# Swapping side chains on an antibody against valyl-tRNA synthetase

The target is a protein listed as valyl-tRNA synthetase from Bacteroidia, and the sequence used here may be a single domain of it.

Target sequence: MIKHIVMFKLIDFPSAEEKLAKMQEIKERLEALKEKIDYLRAIRVDFNVNPVESWDLILTTELDSLEDVARYAAHPDHVAVSKEVIAAVKADRACVDYSF

The binder is an antibody Fv, made of heavy chain (HC) and light chain (LC) variable domains.

Starting design: VH: EVQLQQSGPELVQPGASVKISCKTSGYIFILLEIHWVKQSHGKSLEWIGGIDNMDGFISYKQSFKDKATLTVDKSSSTAYMELNSLTSEDSAVYYCATNNGGYWGQGTLVTVSA VL: DILLTQSPAILSVSPGERVSFSCRASQSIGNRLHWFQQRINGSPRLLIEYANSLASGIPSRFSGSGSGTDFTLTINSVESEDIADYYCQQRNNLPRTFGSGTKLEIK

Backbone model:
Amino acid sequence: MIKHIVMFKLIDFPSAEEKLAKMQEIKERLEALKEKIDYLRAIRVDFNVNPVESWDLILTTELDSLEDVARYAAHPDHVAVSKEVIAAVKADRACVDYSF
Amino acid sequence: EVQLQQSGPELVQPGASVKISCKTSGYIFILLEIHWVKQSHGKSLEWIGGIDNMDGFISYKQSFKDKATLTVDKSSSTAYMELNSLTSEDSAVYYCATNNGGYWGQGTLVTVSA
Amino acid sequence: DILLTQSPAILSVSPGERVSFSCRASQSIGNRLHWFQQRINGSPRLLIEYANSLASGIPSRFSGSGSGTDFTLTINSVESEDIADYYCQQRNNLPRTFGSGTKLEIK
């Protein structure tokens, strides 16, 4: 089993309300992939609550293998979420994949 | 281990174009972002732009938006940067690198001769 | 664009000395400041991520500190292999930017 963890830092927004609305949209669209991708074992998005840390949100997914991580990454529904909702507001990304 | 292998040096005339390749190995290509960096002789590093190999999304530094075109070929695990309308100011070493700069290509020298 | 100002331009030291490299950002970037080494004819090499996190395979004589606008790279005891140019980079804002570099020389 692979835990695929991604952190995102978003660009500056005009207001905290607009930033939170975008973060909620990202969470909803990513978590909806659970119903569309049958080999995706788990997915959740959580928001950073520590104001001294600079990452805004964390995506946690579980897949059987790194091969399945690549299949998930290339999946049309995942690519659509990334392209439509995340890519234009993503300022930075970090990732770790570990076995459990 | 991740490796980034760039195409060899280019000697070109003003007004020409050049396309630099960056072939990746040792990791799943579509999970990478490839960023491109310019270094003129005796000068600092300048970020050109980056491409997310998964969705093809590209960000450019504004000054390079009309100069550089970033593409990927998933089937060959290769990222490309094309530089158009070359002038002597484009003579530099060009690097590809992973998102955090943990892995870099060896650099590609581009020389634009008058 | 975020300007990164590195000082001094050149550091000249004897082997075994402790040295520090300064990088100042034109606005707060939190901890999103990274350090690179570039030896002559070499590619950049990642040393420090996020102000103070040592990159994989980097000797423990390298360390980083700072937050906000003022950042420091330190080599506890300089070795001859440390002769290089050193650059800071920020990824807090687009475009990503680098400092002008500090050259480390051995006396």

Numbering runs sequentially along each chain and follows no antibody scheme. Every structure and outcome here comes from computation, not from measurement.

The site spans helices, strands and loops. In the starting model, the HC lies against a helical stretch that includes target A70, H78, S82 and A88, and it pairs acidic side chains with target K90. The LC meets target K9 and D92 on the strands, along with target S54 and W55 in a loop. Each step is compared with the parent sequence, meaning the best design up to that point.

## 1. LC N92D

Does the binder bind the target better with LC N92D?

Yes, it is predicted to bind better. In CDR-L3, LC N92 uses its backbone to hydrogen-bond to target K9. Aspartate keeps that bond and adds a salt bridge to the lysine, though it also sits near the like charge of target D12. Elsewhere, hydrogen bonds appear from HC L31 to target R93, HC N99 to target D92, and LC Q27 to target D12. The gain may come from the charge pairing, these wider adjustments, or both. The swap joins the parent sequence.

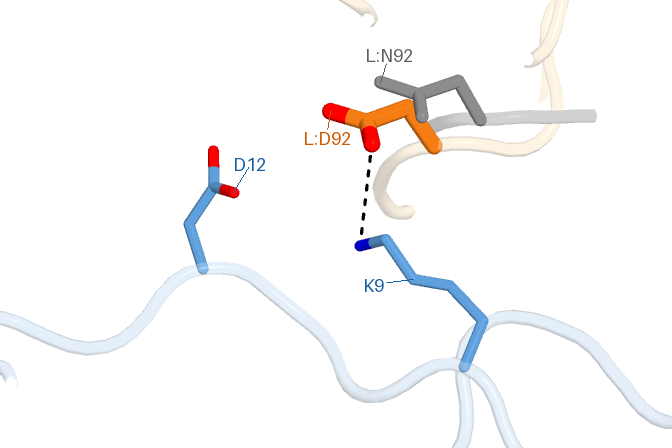
LC N92D with target K9 and D12, showing the old side chain in gray, the new one in orange and target residues in blue. The close-ups each come from a single predicted structure, whose polar contacts are dashed; the text goes by what most predictions agree on, which may be fewer bonds.

## 2. HC S59G

What is the verdict on HC S59G?

Strongly detrimental, by prediction. Neither serine nor glycine makes a lasting contact with the target from this CDR-H2 position. HC L31 loses its backbone bond to target R93, while LC R32 settles against target W55. These shifts hardly explain so large a drop, but glycine may loosen the backbone that supports the loop. The parent sequence keeps serine.

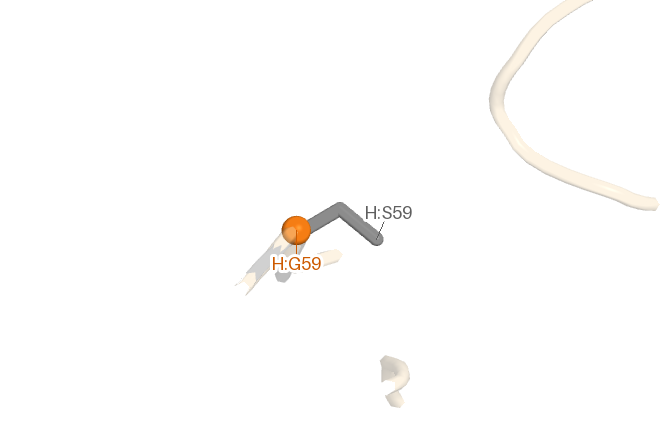
HC S59G, with no target residue near enough to draw.

## 3. LC N93L

In what direction, if any, would LC N93L move binding?

Sharply downward, in the model. LC N93 in CDR-L3 rests against target D12 and hydrogen-bonds to both its backbone and its side chain. With leucine, the antibody cannot be placed reliably on the target. Leucine is similar in size but has no amide, which suggests that the polar bonds matter here. The swap is dropped.

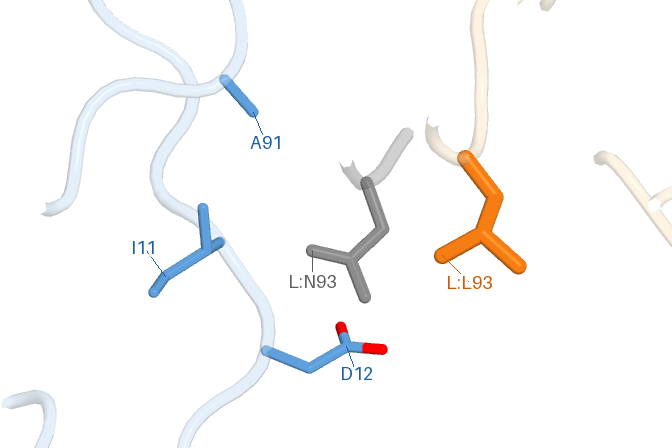
LC N93L with target I11, D12 and A91.

## 4. LC R32H

How does binding shift, if at all, with LC R32H?

Predicted binding shifts upward. LC R32 in CDR-L1 lies against target K9 and S54, bringing its positive charge close to the lysine's. Histidine keeps both contacts and the hydrogen bond to the S54 backbone, and also touches target W55. A compact, mostly neutral ring plausibly fits this spot without the repulsion.

Elsewhere, HC M54 gains contact with target V79 and S82, and the LC N31 backbone bonds to target S54, while HC L31 loses its bond to target R93. The parent sequence now carries LC R32H + LC N92D.

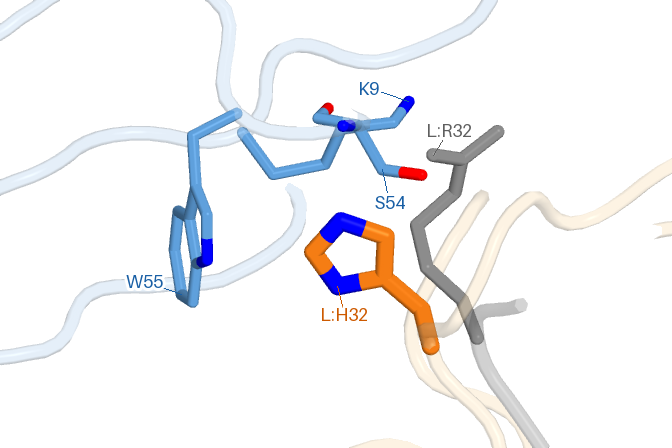
LC R32H with target K9, S54 and W55.

## 5. LC N93P

Does LC N93P make the binder stick better?

No, it makes predicted binding far worse. The parent's asparagine hydrogen-bonds to target D12, whereas the proline variant yields no trustworthy arrangement of the complex. Proline cannot donate a hydrogen bond and restricts the backbone, and either property could upset CDR-L3. Asparagine stays.

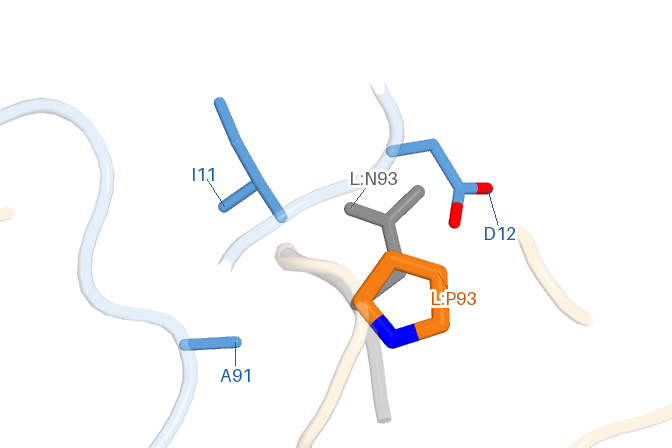
LC N93P, overlaid on the parent's pose, with target I11, D12 and A91.

## 6. HC D52S + HC N99Q + LC D92N

Compared with the parent sequence, does HC D52S + HC N99Q + LC D92N improve binding?

No, modelled binding declines. In CDR-H2, serine gives up the salt bridge from HC D52 to target K90. In CDR-H3, the longer glutamine loses the hydrogen bonds that HC N99 makes to target D92 and the R93 backbone. LC D92N trades its salt bridge with target K9 for a hydrogen bond, and HC M54 slips off target V79 and S82. Several polar links weaken together, so no single swap can take the blame. None is kept from this step.

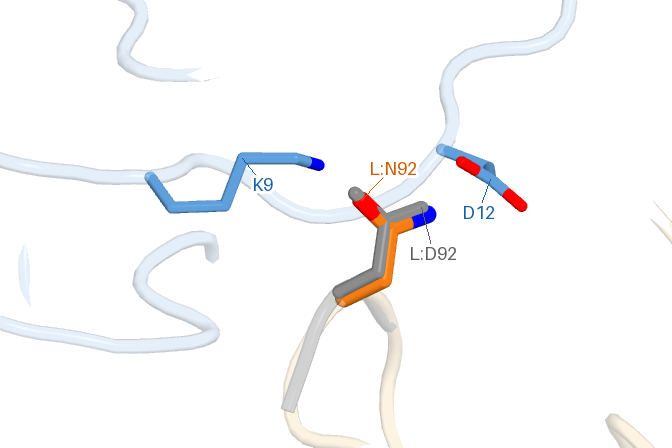
LC D92N with target K9 and D12.

## 7. LC N31I

Does the binder bind better with LC N31I?

No, it is predicted to bind worse. This CDR-L1 residue bonds to target S54 through its backbone, and isoleucine does the same, so the contacts leave the decline unexplained. A greasy side chain may simply suit these polar surroundings less well. The parent sequence is unchanged.

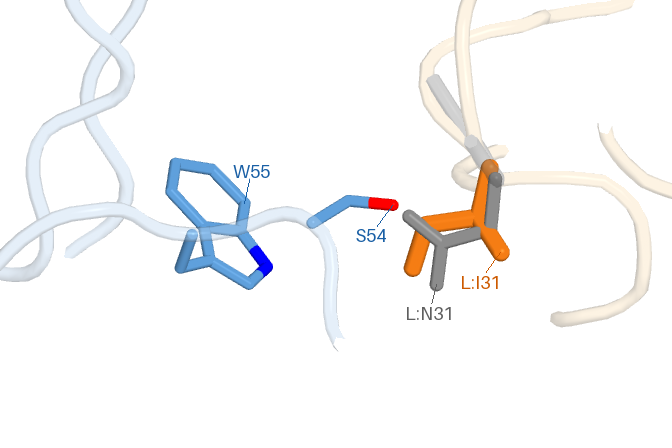
LC N31I with target S54 and W55.

## 8. HC M54P

What is the verdict on HC M54P?

Detrimental, in the model. HC M54 in CDR-H2 stretches across target A73, H78, V79 and S82, whereas proline reaches only A73. HC D55 also loses touch with target K83, and LC N31 loses its bond to target S54. New contacts, from HC I30 to target A70 and LC H32 to target S54, do not make up the difference. The helical surface seems to suit a long, flexible, nonpolar side chain, and methionine stays.

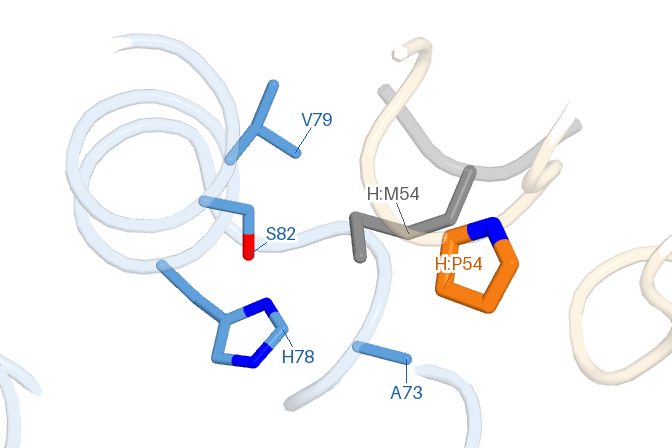
HC M54P with target A73, H78, V79 and S82.

## 9. LC D92W

Which way, if any, would LC D92W move binding?

Neither way: predicted binding stays about where it is. Tryptophan keeps the backbone bond to target K9 and still leans on that residue. It loses the salt bridge, but replaces the like-charge encounter with target D12 by a hydrogen bond. These effects may roughly cancel, and a negative charge appears to be optional here. The parent sequence keeps aspartate.

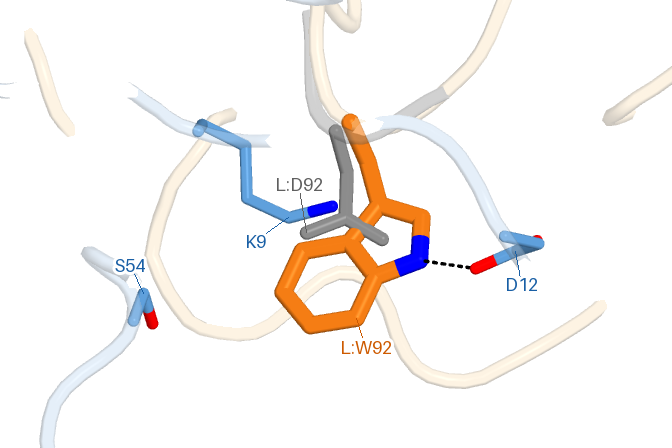
LC D92W with target K9, D12 and S54.

## 10. HC E33I + LC Y50N + LC R91T

How does binding shift, if at all, with HC E33I + LC Y50N + LC R91T?

It is predicted to shift far downward. In the parent, HC E33 in CDR-H1 forms a salt bridge with target K90, LC Y50 in CDR-L2 lies against target W55, and LC R91 in CDR-L3 forms a salt bridge with target D92. The variant has no dependable modelled placement. Removing charge pairs and aromatic contact together probably costs too much, though the share of each is unknown. The set is discarded.

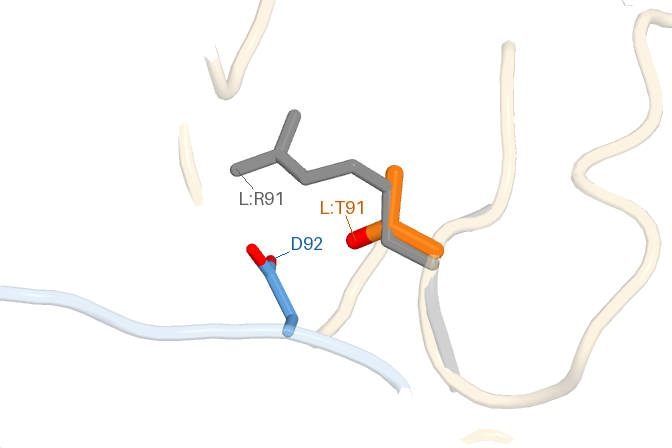
LC R91T, overlaid on the parent's pose, with target D92.

## 11. LC R96V

Does LC R96V make the binder stick better?

No, it makes computed binding worse. LC R96 in CDR-L3 forms a salt bridge with target D92, while the short, uncharged valine makes no persistent contact. With no other contacts changing, the lost charge pair is the likely cause. Arginine stays.

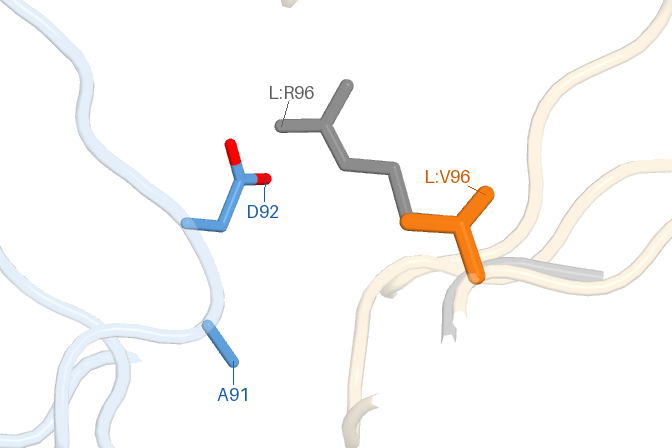
LC R96V with target A91 and D92.

## 12. LC N93I

Compared with the parent sequence, does LC N93I improve binding?

No, predicted binding declines steeply. Isoleucine's side chain cannot reproduce asparagine's hydrogen bonds to target D12, and the model again finds no convincing way to seat the antibody. Leucine, proline and isoleucine differ in shape but all lack a polar side chain, which points to those bonds as the common loss. The swap is dropped.

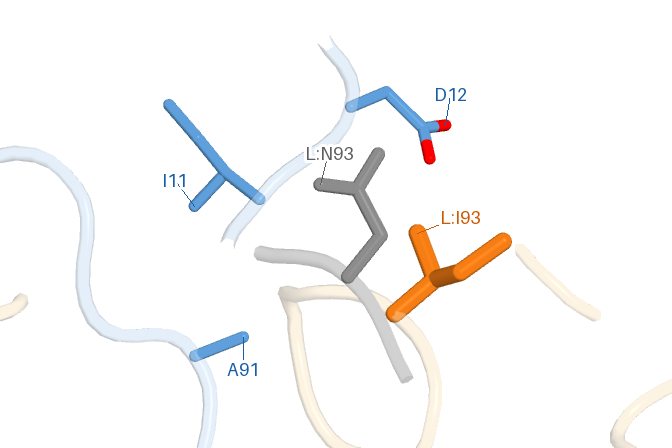
LC N93I with target I11, D12 and A91.

## 13. HC D55Y

Does the binder bind better with HC D55Y?

No, it is expected to bind much worse. HC D55 in CDR-H2 hydrogen-bonds to target S82 and nestles against S82 and K83. Tyrosine touches target V79 instead, and the neighboring HC M54 loses its hold on target H78, V79 and S82. The bulky ring may crowd out the methionine. A new bond from LC H32 to target S54 does not compensate, and aspartate stays.

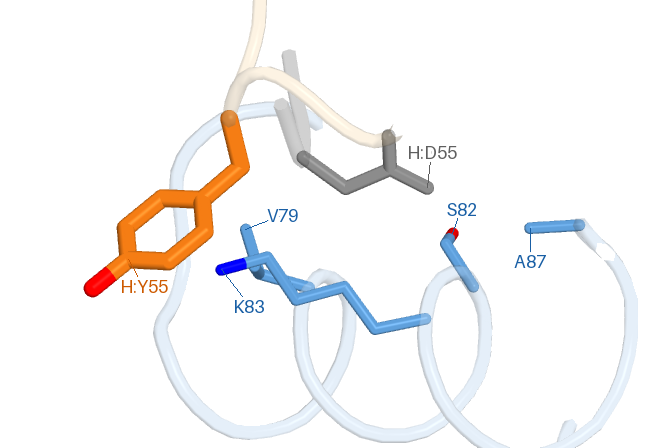
HC D55Y with target V79, S82, K83 and A87.

## 14. HC G102V + LC R91Q + LC D92N

What is the verdict on HC G102V + LC R91Q + LC D92N?

Beneficial, by prediction. LC Q91 still lies against target D92, with a hydrogen bond replacing the salt bridge. LC N92 makes a similar trade at target K9 and removes the negative charge near target D12. HC position 102, in CDR-H3, has no stable target contact before or after.

LC H32 gains hydrogen bonds to target S54 and D92, while HC N99 loses its bonds to target D92 and R93, and LC N31 loses its backbone bond to target S54. Neutral amides may let the LC settle more comfortably, but no swap is isolated, and LC D92N also appears in the losing set of step 6. All three enter the parent sequence.

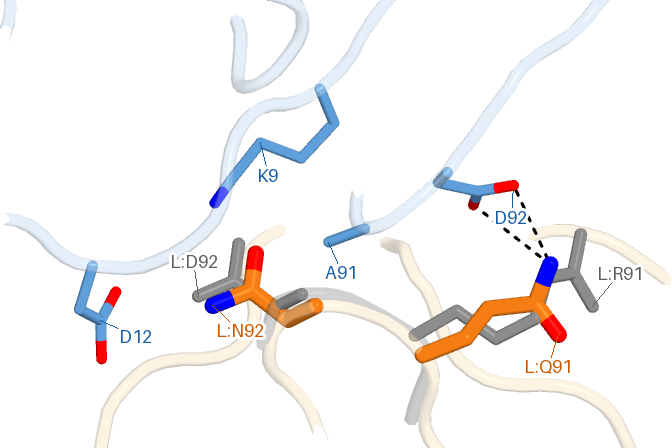
LC D92N and LC R91Q with target K9, D12, A91 and D92.

## 15. HC I30V + LC I29V + LC N31I

In what direction, if any, would HC I30V + LC I29V + LC N31I move binding?

Downward, in the model. Shortening HC I30 in CDR-H1 removes its contact with target A74, although HC I28 picks up target A70. In CDR-L1, position 29 has no lasting target contact either way, while LC I31 only grazes target S54 and W55 and loses asparagine's bond to S54. Hydrogen bonds also vanish from LC Q27 to target D12, the LC N92 backbone to target K9, and LC N93 to the target D12 backbone. Step 7 makes LC N31I a suspect, but the other swaps may contribute. The parent sequence stands.

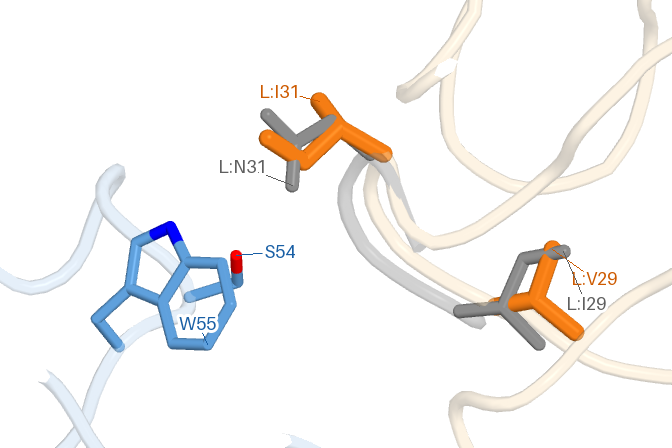
LC N31I and LC I29V with target S54 and W55.

## Which design comes out best?

The design from step 14 does, with far better predicted binding than the start and a moderately confident modelled interface. It differs from the start by HC G102V + LC R32H + LC R91Q, since LC position 92 has returned to asparagine.

Final design: VH: EVQLQQSGPELVQPGASVKISCKTSGYIFILLEIHWVKQSHGKSLEWIGGIDNMDGFISYKQSFKDKATLTVDKSSSTAYMELNSLTSEDSAVYYCATNNGVYWGQGTLVTVSA VL: DILLTQSPAILSVSPGERVSFSCRASQSIGNHLHWFQQRINGSPRLLIEYANSLASGIPSRFSGSGSGTDFTLTINSVESEDIADYYCQQQNNLPRTFGSGTKLEIK

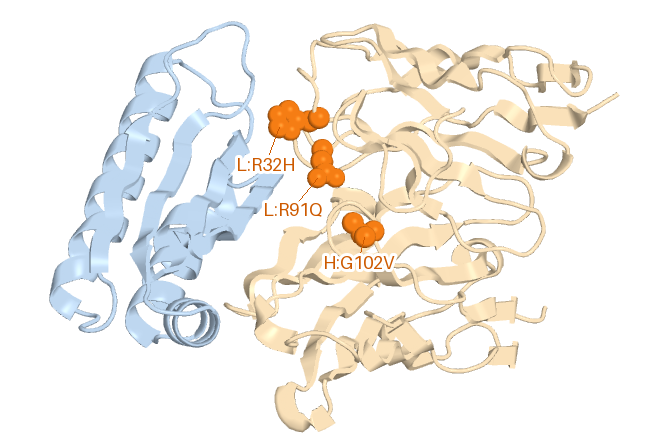
The whole final complex, with the target in pale blue, the binder in pale orange and the side chains that differ from the start as orange spheres.

## What does this target want from a binder?

On the LC, the predictions favor asparagine at 93 for bonding to target D12, histidine over arginine at 32 beside target K9, asparagine over isoleucine at 31, and arginine at 96 facing target D92. LC 92 is more tolerant: asparagine, aspartate and tryptophan can all keep its backbone bond to target K9. LC Q91 and HC V102 are favored only as part of a set.

On the HC, they favor a long nonpolar side chain at 54 and a small hydrogen-bonding one at 55, both against the helical surface. The best design also keeps HC E33 and D52 at target K90, and LC Y50 at target W55, though none is tested alone.

The predictions disfavor nonpolar residues at LC 93, proline at HC 54, a bulky ring at HC 55, glycine at HC 59, and stripping several polar contacts without replacing them.